Biochemist: The target is a DUF1573 domain-containing protein from Dyadobacter.

Target sequence: MKTNRIIFVITTLIIALGSCKQNDITKDSPMITVISPERNQDLKDITAFNVEAIIEPKNASVIRYYIRILDSEKRPVFEKKVDCNCIGEKRVNVKQAIEYDVNQSTDLLLRLSATLDDRTIIEEEVPFKMIDTHI

Starting minibinder: ELMEFVILNLMILFVPKKEQKKILKKIRKIQKKMIKEVKKNIKELEKMRKELGAGRFSSQNEKNLMRARMMLILLGINTYQTIQMLKEQ

Here is the predicted structure of the unmutated complex.
Amino acid sequence: MKTNRIIFVITTLIIALGSCKQNDITKDSPMITVISPERNQDLKDITAFNVEAIIEPKNASVIRYYIRILDSEKRPVFEKKVDCNCIGEKRVNVKQAIEYDVNQSTDLLLRLSATLDDRTIIEEEVPFKMIDTHI
Amino acid sequence: ELMEFVILNLMILFVPKKEQKKILKKIRKIQKKMIKEVKKNIKELEKMRKELGAGRFSSQNEKNLMRARMMLILLGINTYQTIQMLKEQ
């Protein structure tokens, strides 16, 4: 009996804390959707590709975004900051051409972040691979 | 309604057993409403994941889906305990 009441109180407190996350993500939460590359995509024998993404700031405006591609040692192989006059834009389309030639198959991490005018920073990370089949 | 849920749960600790039944029934009503909301959120996130594909579903939304599923489990446990307390009346 006392153990069940302890469980009841604990679950109630966890539910109360977690209910702060009841906001509808599709309505109110800003987000980044990366169209290309896809998560865990293999890019075979490619020396050029596009990063394509959509930033949806919802109730704010994007003031800049930051594109980074990191190698397995977290070193940037590409980085670019884009200051954006995107006041009131509900969709910010990102399309960035990347030229990067690998001499061996390489694990890469796309890190795309956006700074909003309410000082919020949102970020998405997409792992992918560049495959070298020149053997 | 979250504040009411917390207050009602605290009242269970201090209220005589005879008066608990009314409070537990109020807790049940709030639980049902919260479960409906969480299920709605899960359905919306699952629809987005199906339409975009897993490779394009954002990592933030993967976390939100996992959190919503965990919330549903917690609400189920909390509901089970509430029903057991009602049966003891």
């Amino acid at each position: 009996m006392k153990t069940n009441r302890i469980i009841f109180v604990i679950t109630t407190l966890i539910i109360a804390l977690g209910s702060c996350k009841q906001n509808d993500i599709t309505k109110d939460s800003p987000m980044i959707t990366v169209i290309s590359p896809e998560r865990n995509q293999d890019l075979k024998d490619i020396t050029a590709f596009n990063v394509e993404a959509i930033i949806e700031p919802k109730n704010a405006s994007v003031i800049r975004y930051y594109i980074r591609i990191l190698d397995s040692e977290k070193r940037p192989v590409f980085e670019k900051k884009v200051d954006c006059n995107c006041i009131g834009e509900k969709r910010v389309n990102v399309k960035q051409a990347i030229e990067y030639d690998v001499n061996q198959s390489t694990d890469l991490l796309l890190r795309l972040s956006a700074t909003l005018d309410d000082r919020t920073i949102i970020e998405e990370e997409v792992p992918f691979k560049m495959i070298d089949t020149h053997i | 309604e979250l504040m009411e849920f917390v207050i009602l749960n605290l009242m269970i600790l201090f209220v005589p057993k005879k008066e608990q039944k009314k409070i537990l029934k109020k807790i049940r009503k709030i639980q049902k409403k919260m479960i409906k909301e969480v299920k709605k959120n899960i359905k919306e996130l699952e629809k987005m994941r199906k339409e975009l594909g897993a490779g394009r579903f954002s990592s933030q939304n993967e976390k939100n889906l996992m959190r919503a599923r965990m919330m549903l489990i917690l609400l189920g446990i909390n509901t089970y305990q509430t029903i057991q307390m009602l049966k003891e009346q």

Structural biologist: Structures and outcomes here are computed rather than measured, with each effect resting on a predicted interface score.

Biochemist: The first trial is N9S, in the binder's first helix. What happens?

Structural biologist: It ranks far better and becomes the template. Like asparagine, serine lies against target F8 and T12 and hydrogen-bonds to T12. Its smaller size may let the helices settle together, as binder L13 now reaches target R5. Farther away, binder E44 and L45 gain contacts with target T26 and I25.

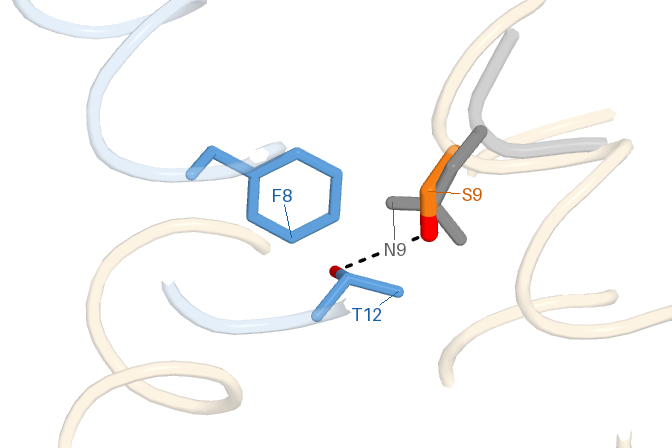
N9S beside target F8 and T12, with the old side chain gray, the new one orange and target residues blue. These views use one predicted model apiece and draw its polar contacts as dashes; the description keeps to bonds found in a majority of the models.

Biochemist: What about R56Q, in the binder's loop?

Structural biologist: Predicted affinity is far lower. Glutamine still touches target I35 and E38 and bonds to the I35 backbone, but loses arginine's salt bridge to E38. That suggests the positive charge matters.

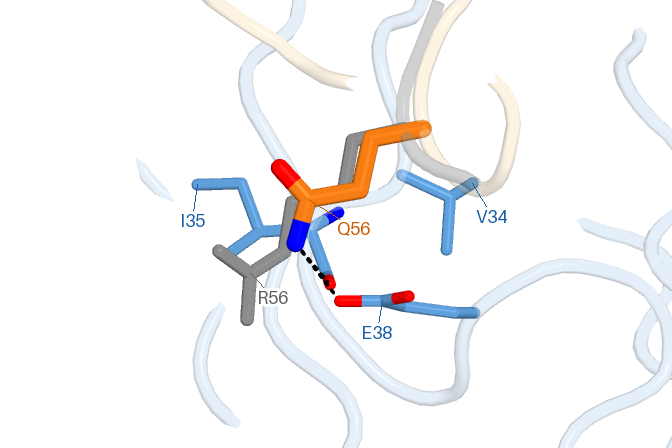
R56Q with target V34, I35 and E38.

Biochemist: And E44H, in the second helix?

Structural biologist: The ranking is essentially unchanged, so the template stays. Histidine only grazes target T26, so glutamate's hydrogen bond there seems dispensable.

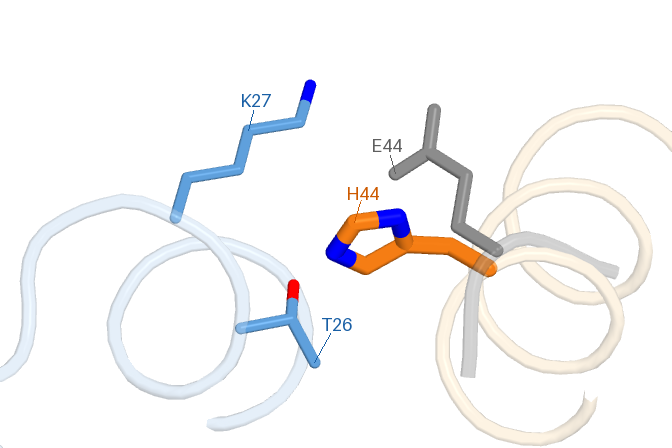
E44H with target T26 and K27.

Biochemist: How does G55S+R56Y+S59T fare?

Structural biologist: It is far inferior by the score, with no reliable placement on the target. In the template, G55 pairs backbones with target R39, R56 holds target E38, and S59 hydrogen-bonds to target E124. Any of the swaps could be responsible.

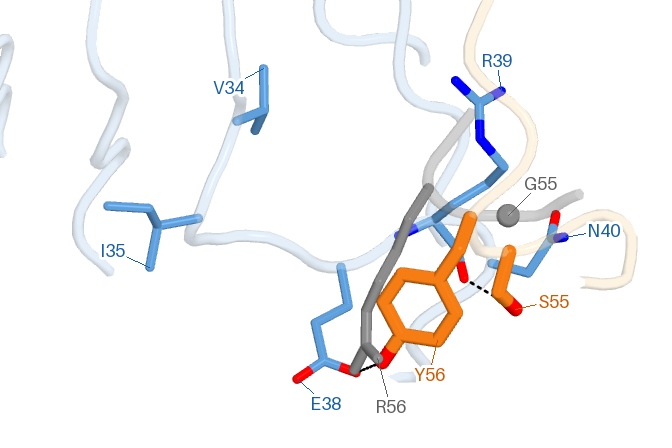
R56Y and G55S with target V34, I35, E38, R39 and N40.

Biochemist: What does V6I do in the first helix?

Structural biologist: It scores about level and is not kept. Valine skims target T12, L13 and A16. The larger isoleucine rests against A16, while binder L45 loses target I25.

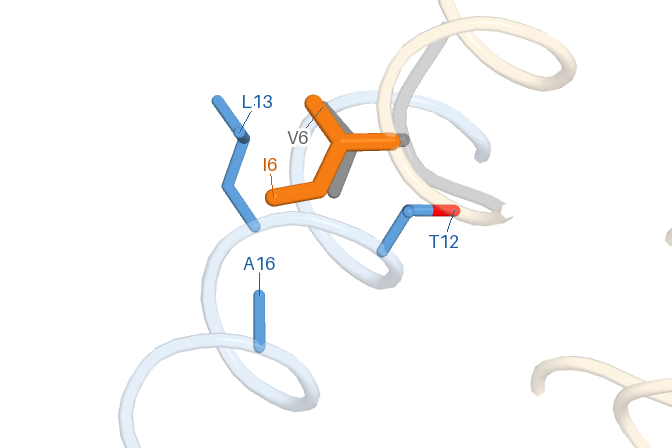
V6I with target T12, L13 and A16.

Biochemist: And R56L?

Structural biologist: This ranks far worse, and the binder's position becomes uncertain. Leucine's side chain offers neither a charge for target E38 nor a hydrogen bond, so hydrophobic bulk appears a poor substitute for arginine.

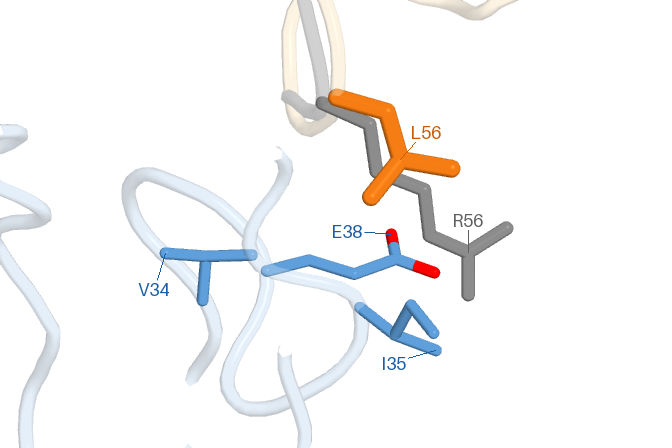
R56L with target V34, I35 and E38.

Biochemist: What comes of L2V+F5N+N78M?

Structural biologist: The combination is computed to be strongly unfavorable. V2 keeps target A16 and S19, but N5 gives up most of phenylalanine's packing on target T12 and I15. In the third helix, M78 still meets target F8 and I15 but lacks asparagine's hydrogen bond to T12. Either loss could matter.

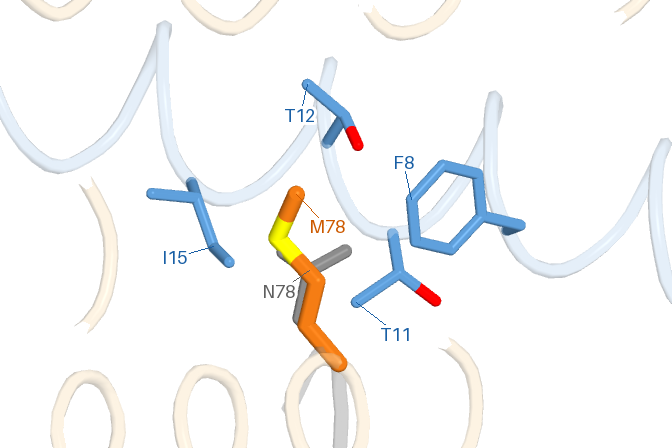
N78M with target F8, T11, T12 and I15.

Biochemist: How about E88D, near the binder's C-terminus?

Structural biologist: Predicted affinity hardly moves, and the template stands. The shorter aspartate loses the salt bridge to target R5, while binder Q81 gains a hydrogen bond to target T11. The bridge may be expendable, or its loss offset.

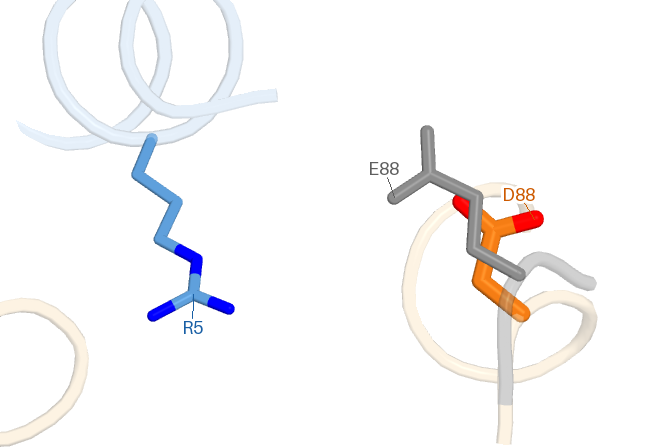
E88D with target R5.

Biochemist: What does F57L do in the loop?

Structural biologist: It ranks worse. Phenylalanine only brushes target R39 and E124, whereas L57 gains a backbone hydrogen bond to R39. However, binder E44 and L45 lose target T26 and I25, so the effect may be indirect.

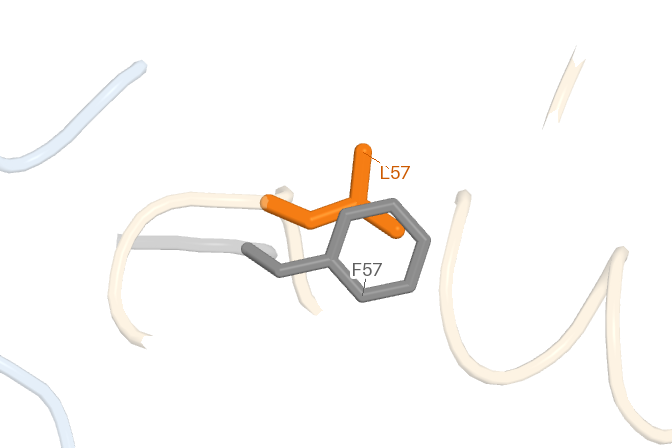
F57L, with no target residue close enough to be drawn.

Biochemist: And N78Y?

Structural biologist: Predicted affinity is much lower. Tyrosine retains the contacts with target F8, T11 and I15 and the hydrogen bond to T12. Its ring may displace the neighboring helices, since binder S9 and Q81 lose F8, and binder L2 loses target S19.

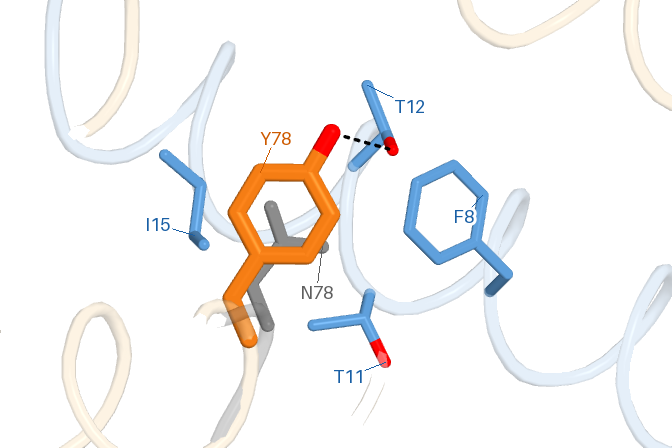
N78Y with target F8, T11, T12 and I15.

Biochemist: What happens with F57E?

Structural biologist: It is inferior by the score. Glutamate forms a salt bridge with target R39, but binder E44 again loses target T26. Both replacements gain a contact yet rank lower, so perhaps phenylalanine supports the loop's shape.

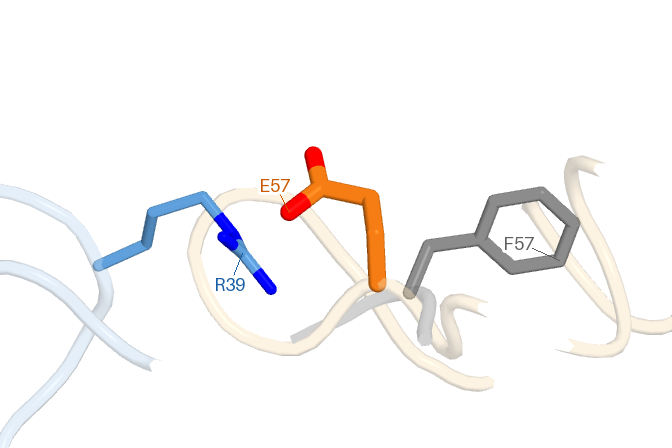
F57E with target R39.

Biochemist: How does S9N+M48L+S59E compare?

Structural biologist: It ranks far worse. L48 merely grazes target M31, and E59 keeps only the backbone hydrogen bond to target E124. With asparagine restored at 9, binder L13 loses target R5. That reversal is the likeliest cause, given the first trial, though it is not isolated here.

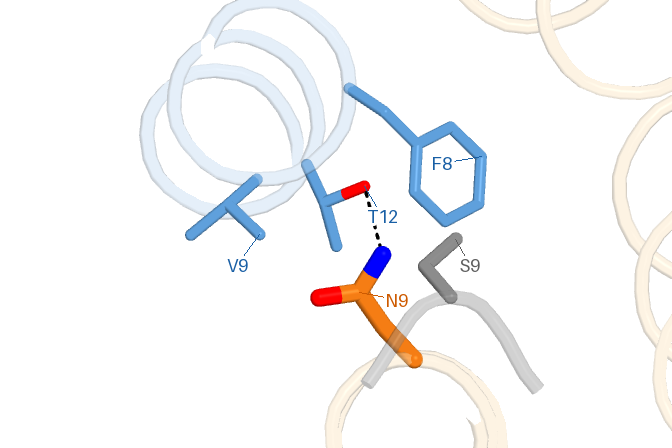
S9N with target F8, V9 and T12.

Biochemist: And L10K+L52M+R56E?

Structural biologist: That is computed to be highly unfavorable, and no dependable complex emerges. The original leucines only skim target V9 and T33, respectively. R56E would put a negative charge beside target E38, making repulsion plausible, but the other swaps may contribute.

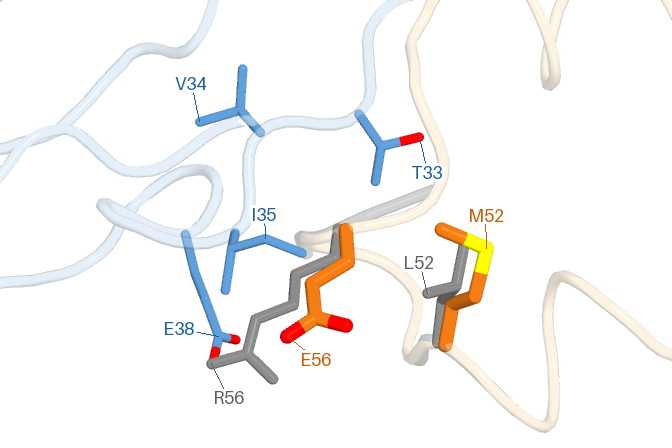
R56E and L52M, laid onto the earlier design's pose, with target T33, V34, I35 and E38.

Biochemist: What about L52N, in the second helix?

Structural biologist: Predicted affinity falls sharply. Leucine's light touch on target T33 disappears, as do the contacts of binder E44 and L45 with target T26 and I25. A hydrophobic side chain here may help position the helix.

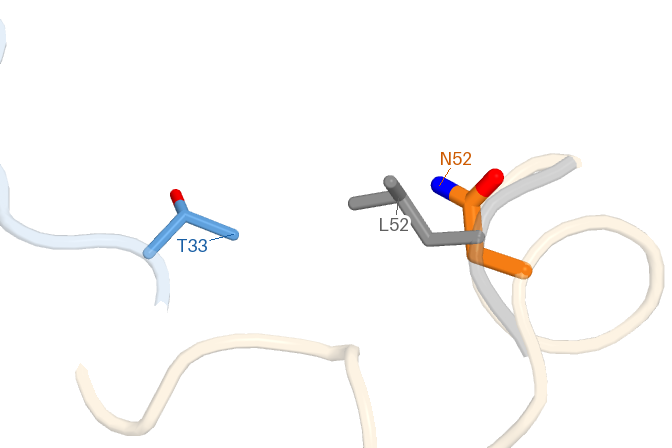
L52N with target T33.

Biochemist: What does E37K do in that same helix?

Structural biologist: It ranks better and becomes the template. Glutamate has no lasting target contact, whereas lysine lies against target N23, and binder N41 gains a hydrogen bond to the N23 backbone. Positive charge may also suit the nearby target D24, which binder E44 now approaches.

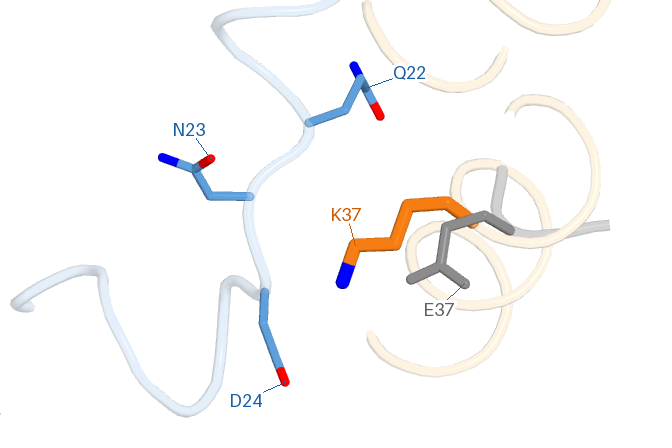
E37K with target Q22, N23 and D24.

Biochemist: And T82S, in the third helix?

Structural biologist: The score shows no clear difference, so threonine stays. Serine sits more closely against target F8, but binder L13 loses target R5, in what looks like an even trade.

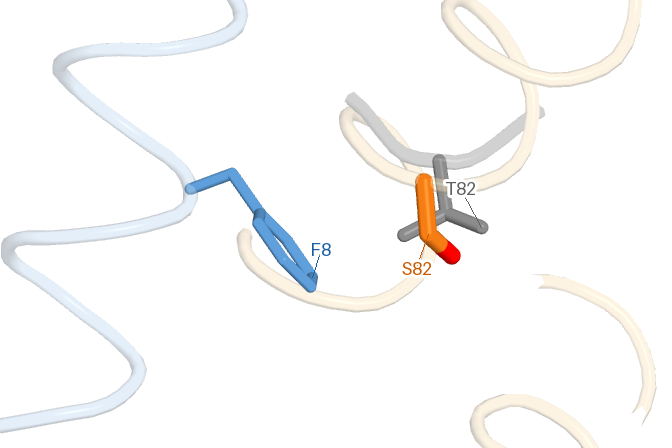
T82S with target F8.

Biochemist: How does E44R fare?

Structural biologist: It is computed to be unfavorable. Arginine removes the like-charge pairing with target D24, but trades packing on target T26 for glancing contact with T26 and K27. Binder N41 and L45 also lose target N23 and I25. The long, positive side chain may sit poorly beside K27.

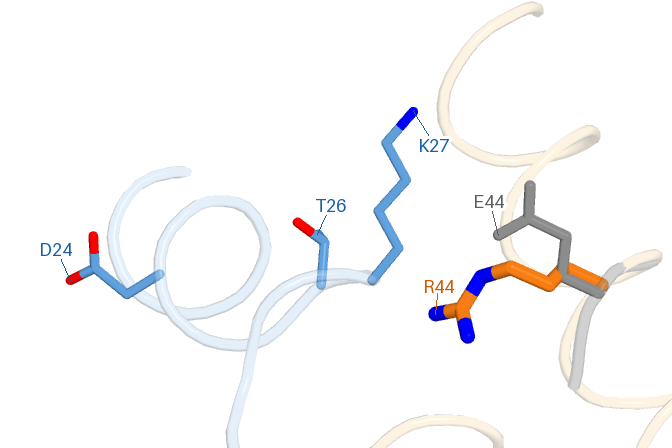
E44R with target D24, T26 and K27.

Biochemist: What comes of V38T+E44D+S59E?

Structural biologist: It is superior by the score and becomes the template. T38 loses valine's contact with target Q22, but D44 hydrogen-bonds to target T26, despite remaining near target D24. E59 keeps its backbone bond to target E124 and adds a salt bridge to target R39. Binder N41 also bonds to the target's I25 backbone. No single swap can take the credit, and S59E appeared earlier in a losing combination.

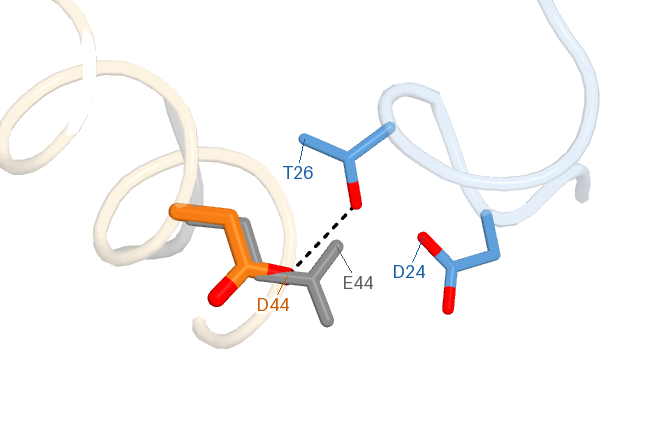
E44D with target D24 and T26.

Biochemist: And S9W?

Structural biologist: It ranks far worse. Tryptophan keeps the contacts with target F8 and T12 and adds target V9, but binder I12 and L13 lose target R5, and L13 also loses target I6. The ring probably wedges the helices apart, consistent with serine outranking asparagine.

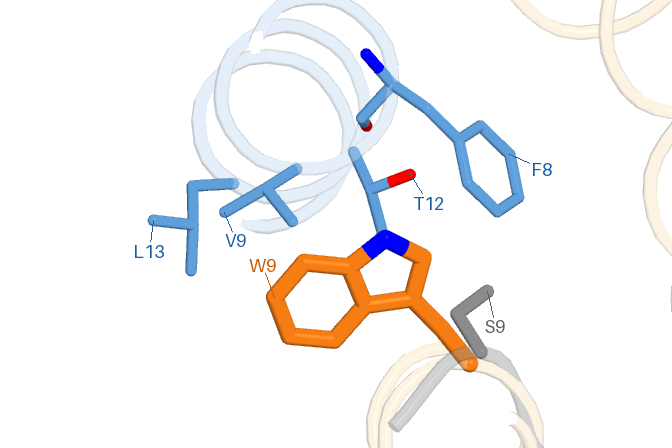
S9W with target F8, V9, T12 and L13.

Biochemist: Which design is best overall?

Structural biologist: The one carrying N9S+E37K+V38T+E44D+S59E. It ranks far better than the start, and its interface is confidently predicted.

Final minibinder: ELMEFVILSLMILFVPKKEQKKILKKIRKIQKKMIKKTKKNIKDLEKMRKELGAGRFSEQNEKNLMRARMMLILLGINTYQTIQMLKEQ

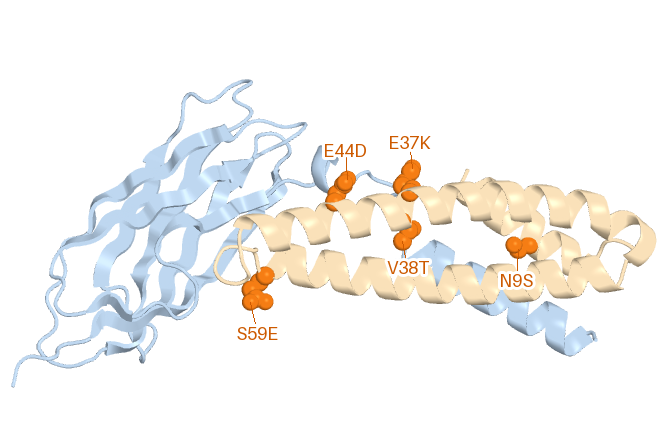
The whole final complex, with the target pale blue, the binder pale orange and side chains that differ from the start as orange spheres.

Biochemist: What does this target want from a binder?

Structural biologist: Along the target's N-terminal helix, the predictions favor hydrophobic cover from binder L2, F5, L13, M71, L74, L75 and M85, though none was tested alone. Within that surface, they favor compact polar side chains that hydrogen-bond to target T12: serine at 9 and asparagine at 78. Tryptophan at 9 and tyrosine at 78 rank poorly even with that bond intact.

Facing target Q22 through T26, they favor lysine at binder position 37, supported by N41 bonding to the target's backbone. Position 44 accommodates glutamate, histidine or, in combination, aspartate, while arginine is disfavored.

In the binder's loop, they strongly favor arginine at 56, paired with target E38, as every variant replacing it ranks far worse. Binder G55 and E59 engage target R39 alongside it. The predictions also favor keeping binder L52 and F57 despite their sparse contacts, and disfavor making either polar.